The target is a CYTH domain-containing protein, possibly a single domain of a longer chain, and the binder is a nanobody. The site is mainly a surface of beta strands, bordered by loops and a helix.

Target sequence: MAKEIERKFLVRTDTWRQHVSKSSSFQQGYILSGADRSVRIRIRDRADALLTIKIGHVGLSRDEFEYEIPLADGLEMIDKAQGNVIEKTRYNVEYGGYLWEVDVFAGAHAGLVVAEVELENDCEDPPLPPWVGREVTGDGRYSNQWLATSTPQTERRNGLSLKA

Starting nanobody sequence: EVQLLESGGGEVQPGGSLRLSCAASGFTFSDYEMSWYRQAPGKQREWVSVIEFFGTTHYAESVKGRFTISRDNAKNTLYLQMSSLRAEDTAVYYCAKLARGGVIFSESSVDYWGQGTLVTVKP

The structures and binding effects described here are all computed, not measured. Numbering runs sequentially along each chain, without an antibody scheme.

The target's strands present Ser21 to Ser23, Ser25 to Gln27, Glu87 to Thr89, Tyr91 and Val104. The helix supplies Trp16 and Arg17, and a loop supplies Asp45 and Arg46. The starting nanobody meets this surface mostly through CDR2 and CDR3. Each variant is built on and compared with the current lead, the best design so far.

What happens with Gly101Asp, which gives an acidic side chain to a CDR3 glycine that only grazes the target's Lys22, Ser23 and Asp45? The substitution is predicted to weaken binding and is dropped. No reliable complex emerges, but repulsion from Asp45 or the loss of glycine's flexibility could be responsible.

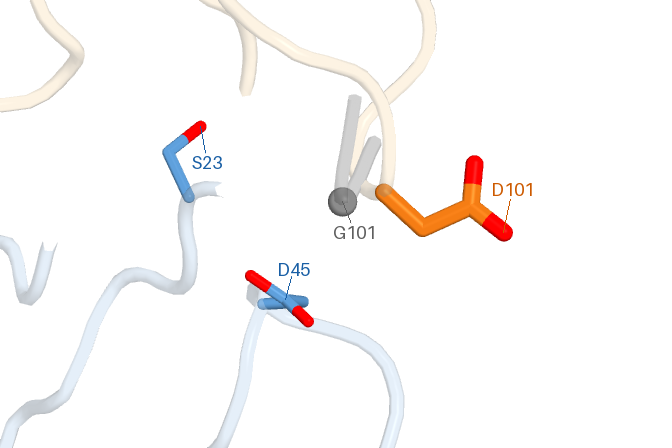
Gly101Asp is overlaid on the earlier pose, with the old residue in gray, the new in orange, and target Ser23 and Asp45 in blue. Only one of the repeated predictions is pictured each time, with dashes for its possible hydrogen bonds; some don't hold up in repeat predictions, and the text doesn't count them.

How does Val103Pro fare in CDR3, where the valine rests against the target's Val20 and Ser21? It is predicted to impair binding, so valine stays. The variant's placement is uncertain. Proline restricts the backbone and removes its amide hydrogen, which may suit a loop lying along a target strand poorly.

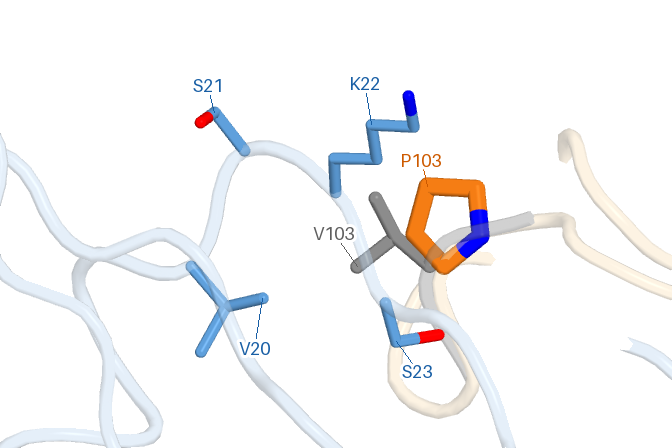
Val103Pro is overlaid on the earlier pose beside target Val20, Ser21, Lys22 and Ser23.

The binder's Arg100, also in CDR3, lightly brushes the target's Asp45 and Arg46, so what does Arg100Tyr do? This variant is predicted to weaken binding and is set aside. Its contacts cannot be assigned with confidence, though a flexible, positive side chain plausibly suits the neighborhood of Asp45 better than a neutral ring.

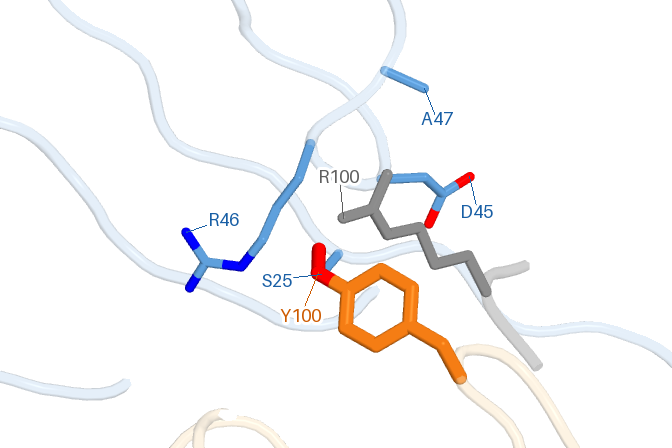
Arg100Tyr is shown with target Ser25, Asp45, Arg46 and Ala47.

What about His58Trp, which enlarges a CDR2 residue that hydrogen-bonds to the target's Tyr91? It is predicted to strengthen binding, and the variant becomes the current lead. Tryptophan keeps a hydrogen bond to Tyr91 and also packs against the target's Trp16, Arg17 and Val104. Elsewhere, the binder's Gly102 gains a backbone-to-backbone hydrogen bond with target Ser23. The larger ring probably helps by covering more surface while still offering a polar NH group.

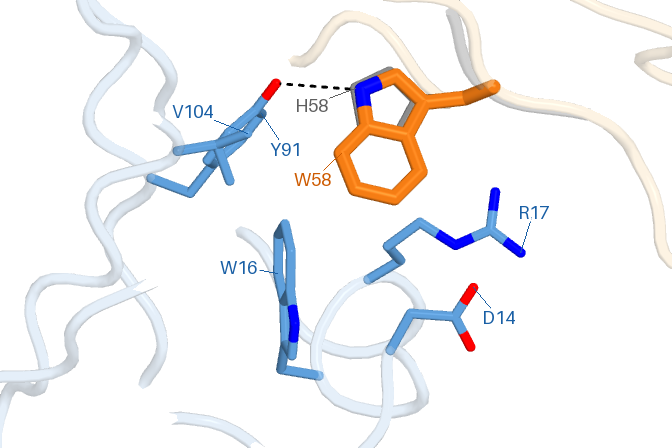
His58Trp is shown among target Asp14, Trp16, Arg17, Tyr91 and Val104.

With Trp58 in place, what follows from Phe53Pro, at a CDR2 ring that lies against the target's Ser25 and Arg46? The substitution is predicted to impair binding severely and is discarded. The model finds no dependable arrangement for the pair. Proline may distort the loop or reach too little of the surface that phenylalanine covers.

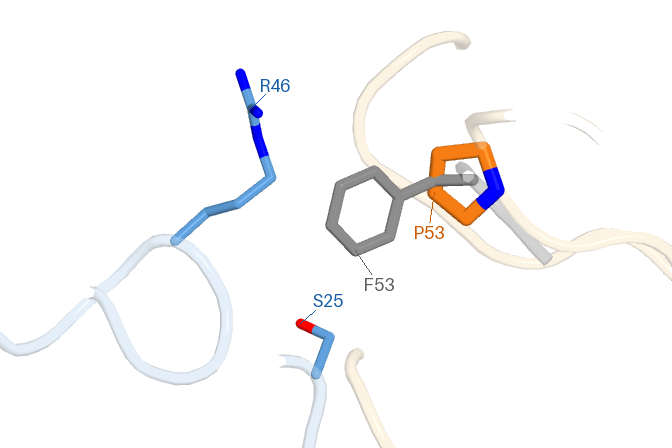
Phe53Pro is overlaid on the earlier pose near target Ser25 and Arg46.

The binder's neighboring Phe54 spreads across the target's Ser25, Phe26, Gln27, Glu87, Lys88 and Ala106. How does Phe54Lys compare? Lysine is predicted to weaken binding, and the ring is retained. Where the variant would sit is unclear, but any attraction to Glu87 apparently fails to repay the loss of broad aromatic packing.

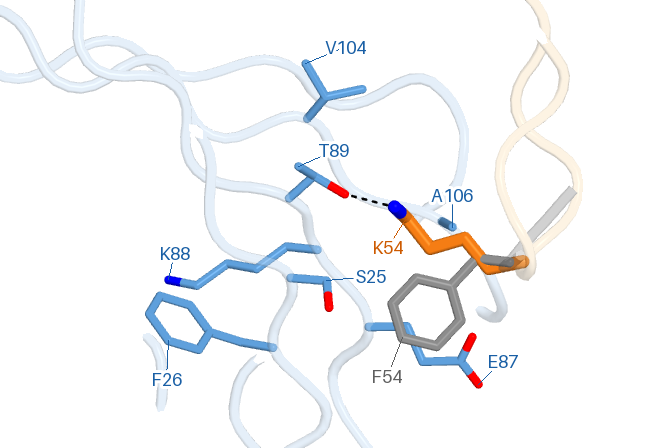
Phe54Lys is shown with target residues including Phe26, Glu87, Lys88 and Ala106.

What does a charge reversal, Glu52Arg, do to a CDR2 residue that hydrogen-bonds to the target's Thr89 and Tyr91 and also packs against Thr89? It is predicted to weaken binding greatly, so glutamate remains. No trustworthy pose results. Glutamate can accept hydrogen bonds from both hydroxyl groups, an arrangement that arginine, a longer side chain and a donor, probably cannot reproduce.

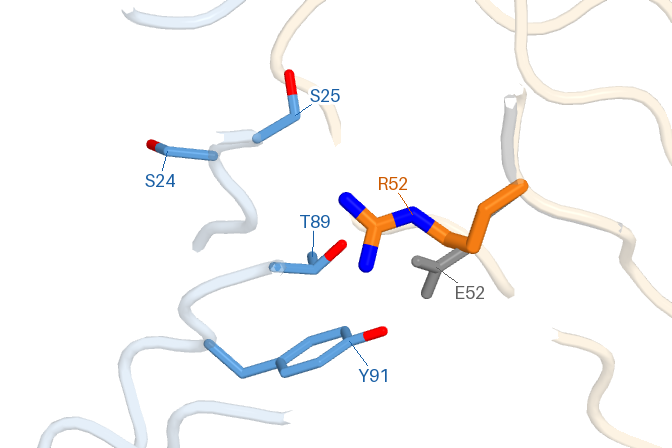
Glu52Arg is overlaid on the earlier pose with target Ser24, Ser25, Thr89 and Tyr91.

Back at the binder's Phe53, which leans on target Ser25 and Arg46, what is the effect of Phe53Ile? This substitution is predicted to improve binding greatly, and it joins Trp58 in the current lead. Isoleucine touches the same two residues, while the binder's Phe54 loses contact with target Ala106, so the contacts alone do not explain the gain. A branched aliphatic side chain may fit more comfortably than the ring, without proline's backbone constraint.

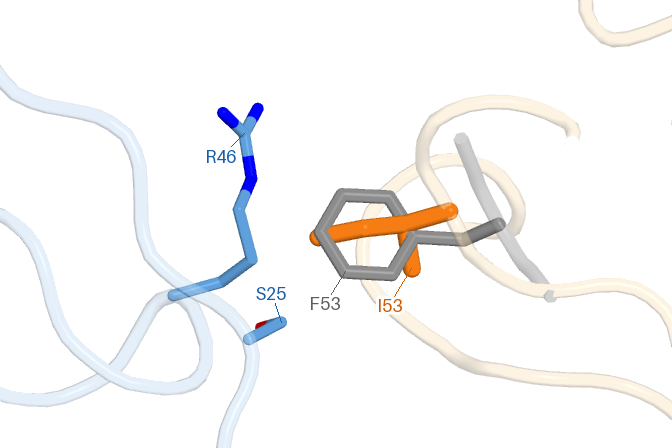
Phe53Ile is shown beside target Ser25 and Arg46.

In CDR3, Ile104 packs against the target's Tyr91. What happens when Ile104Val shortens it by one carbon? The change is predicted to strengthen binding and is carried forward. The binder's new Val104 gives up that packing and makes a backbone hydrogen bond to target Ser23, while its neighbor Val103 gains contact with target Lys22. Less bulk may let the loop settle closer to the strand.

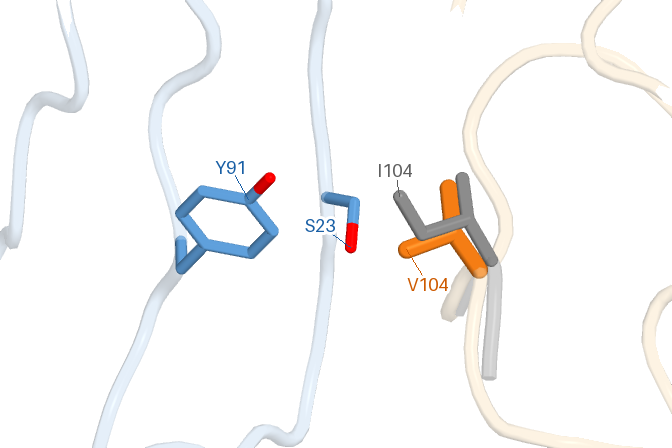
Ile104Val is shown with target Ser23 and Tyr91.

How does the interface respond to Thr56Asp, at a CDR2 threonine in only glancing contact with the target's Val104 and Ala106? Aspartate is predicted to impair binding sharply and is not kept. The complex cannot be modelled with confidence. One possible reason is the cost of stripping water from a charged group beside two nonpolar residues.

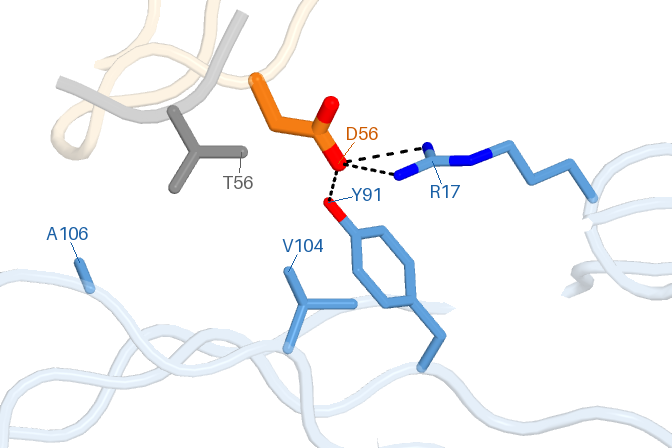
Thr56Asp is shown near target Arg17, Tyr91, Val104 and Ala106.

In the current lead, Arg100 hydrogen-bonds to the backbone of target Asp45 and rests on target Ala47. What does Arg100Pro bring? It is predicted to weaken binding, leaving the lead unchanged. Proline packs against Asp45 but makes neither of arginine's contacts. The binder's Gly102 gains a backbone hydrogen bond to target Ser23, while its Trp58 loses packing against target Tyr91. The lost contacts seem to outweigh the new ones.

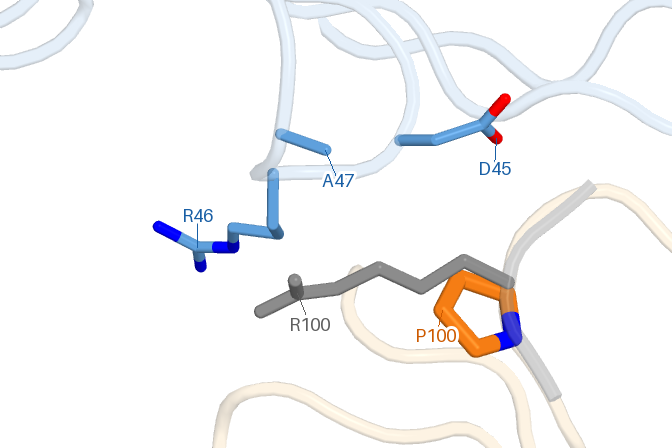
Arg100Pro is shown beside target Asp45, Arg46 and Ala47.

What if the binder's Val104, whose backbone hydrogen-bonds to target Ser23, becomes polar through Val104Ser? Predicted binding is essentially unchanged, and valine stays. Serine keeps the backbone bond and adds a side-chain bond to Ser23. Binder Phe54 gains packing against target Lys88, but binder Trp58 and Val103 lose theirs against target Tyr91 and Lys22, respectively. These shifts may cancel, and a new hydrogen bond often gains little when it replaces one to water.

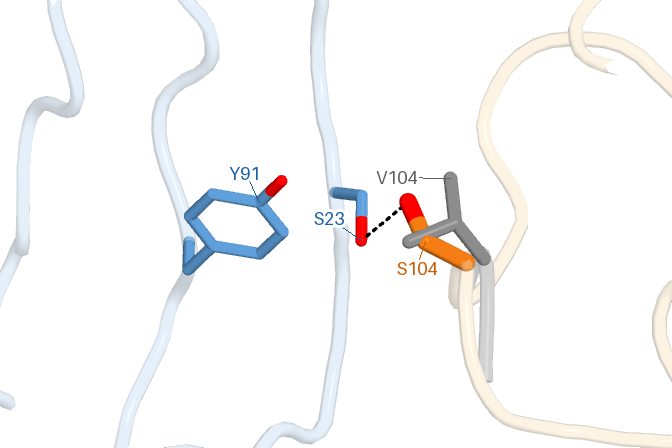
Val104Ser is shown next to target Ser23 and Tyr91.

The binder's Val103 now nestles against the target's Val20, Ser21 and Lys22, so how does the larger side chain of Val103Phe fare? It is predicted to impair binding substantially and is rejected. Of those three partners, phenylalanine keeps only Val20. Binder Gly102 loses its backbone-to-backbone bond with target Ser23, and binder Val104 loses its bond there too. Binder Arg100 gains a hydrogen bond to the backbone of target Arg46 but leaves Ala47. The ring probably pushes CDR3 away from the strand.

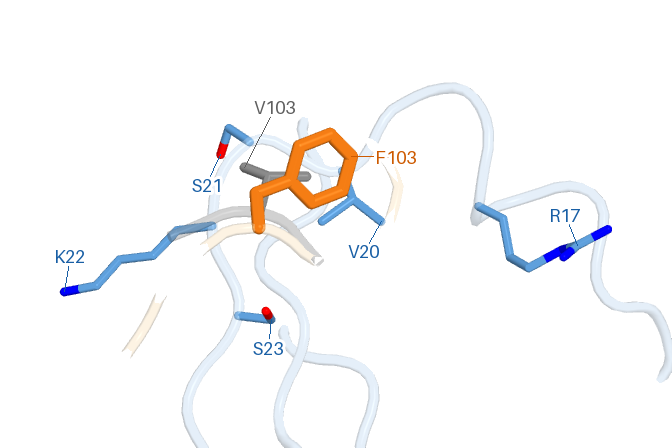
Val103Phe is shown with target Arg17 and the stretch from Val20 to Ser23.

What comes of Arg100Ser, which puts a small polar residue where the binder's arginine reaches target Ala47 and the backbone of Asp45? Serine is predicted to weaken binding, so the lead keeps arginine. The new side chain scarcely reaches Asp45, and binder Val103 loses contact with target Lys22. Taken with tyrosine and proline, this suggests that arginine's combination of reach, charge and hydrogen bonding matters here.

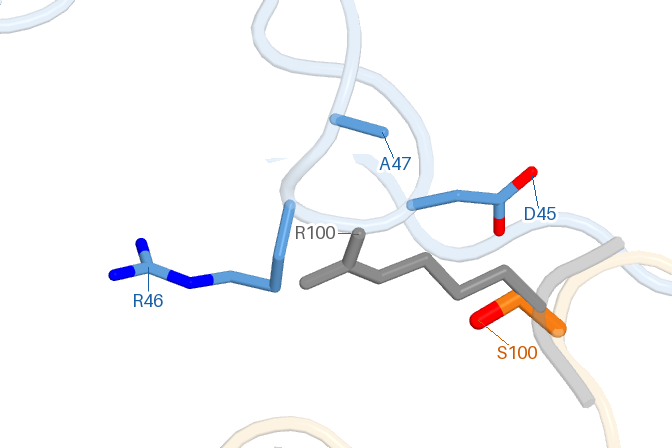
Arg100Ser is shown near target Asp45, Arg46 and Ala47.

Tyr59 in CDR2 hydrogen-bonds through its backbone to the target's Arg17. What does Tyr59Leu do? Binding is predicted to stay about the same, and the substitution is not adopted. Leucine preserves the backbone bond, although binder Val103 no longer packs against target Lys22. The side chain probably matters little because the main chain makes the contact.

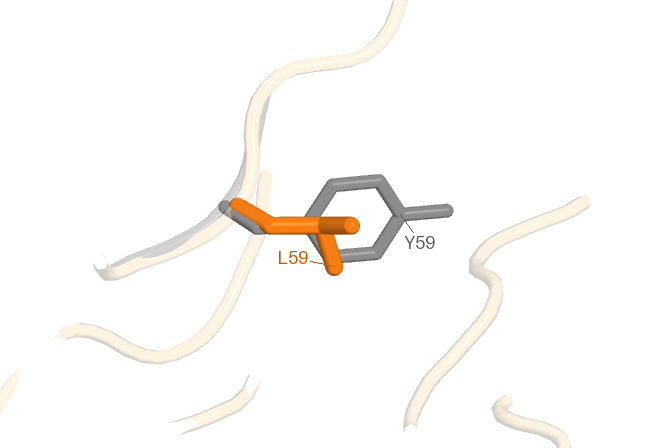
Tyr59Leu is shown with no target residue close enough to be drawn.

What is the result of Phe105Lys, at a CDR3 ring seated against the target's Arg17, Val20 and Tyr91? The variant is predicted to weaken binding severely, and phenylalanine is retained. No convincing bound arrangement is found. Lysine likely sacrifices nonpolar packing while bringing a positive charge close to Arg17.

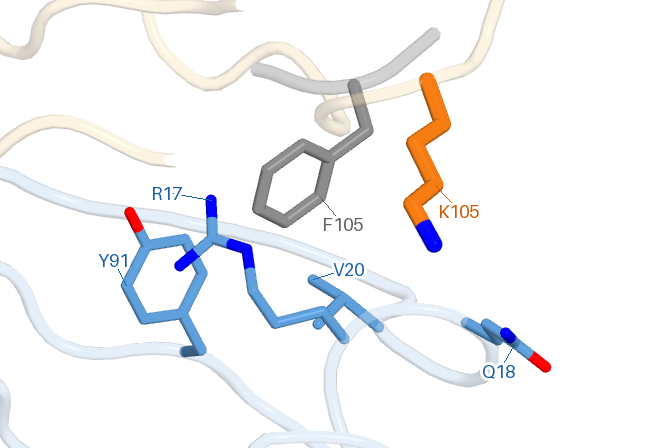
Phe105Lys is shown among target Arg17, Gln18, Val20 and Tyr91.

The current lead's Phe54 lies against the target's Phe26, Gln27 and Glu87, so what happens with Phe54Arg? Arginine is predicted to impair binding greatly and is left out. Its position is too uncertain to assign contacts. As with lysine, the likely lesson is that this patch favors a neutral ring over a positive charge, despite the nearby glutamate.

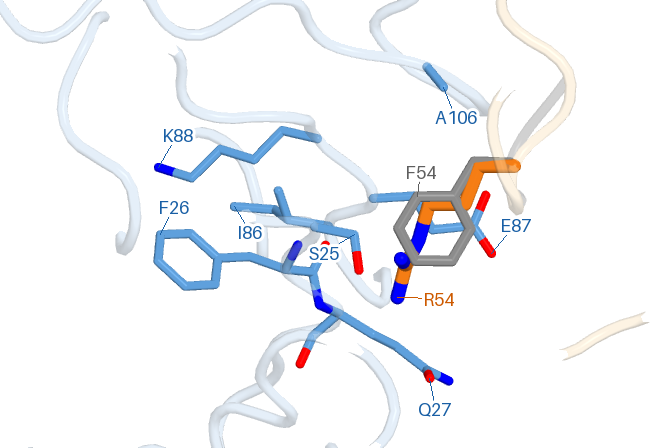
Phe54Arg is overlaid on the earlier pose with target residues including Phe26, Gln27, Glu87 and Lys88.

The best design overall carries Phe53Ile, His58Trp and Ile104Val. Together they are predicted to strengthen binding greatly over the starting nanobody, and the interface is modelled with confidence.

Final nanobody sequence: EVQLLESGGGEVQPGGSLRLSCAASGFTFSDYEMSWYRQAPGKQREWVSVIEIFGTTWYAESVKGRFTISRDNAKNTLYLQMSSLRAEDTAVYYCAKLARGGVVFSESSVDYWGQGTLVTVKP

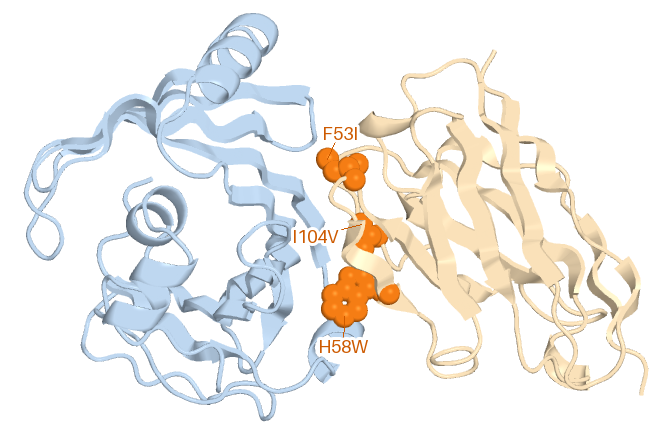
The whole final complex is shown with the target in pale blue, the binder in pale orange and the substituted side chains as orange spheres.

Against this target, the predictions favor a CDR2 that combines nonpolar packing with specific hydrogen bonds. They prefer glutamate at 52 for the hydroxyls of target Thr89 and Tyr91, isoleucine at 53 against Ser25 and Arg46, and phenylalanine at 54 over Phe26, Gln27 and Glu87. At 58 they prefer tryptophan, which covers target Trp16, Arg17 and Val104 while bonding to Tyr91.

In CDR3, they favor arginine at 100 reaching toward target Asp45, glycine at 101, and a compact valine at 103. A small valine or serine at 104 suits the backbone bonding that it and Gly102 share with target Ser23, and phenylalanine at 105 suits the patch of target Arg17, Val20 and Tyr91. Modelled salt bridges also join binder Asp31, Glu61 and Lys64 to target Arg46, Arg17 and Asp14, respectively, though no variant tests them.

The predictions argue against giving the binder a positive charge at 52, 54 or 105, aspartate at 56 or 101, proline at 53, 100 or 103, or a bulky ring at 103. They favor added bulk at 58, where there is surface to cover, and compact residues where CDR3 runs close along the target's strand.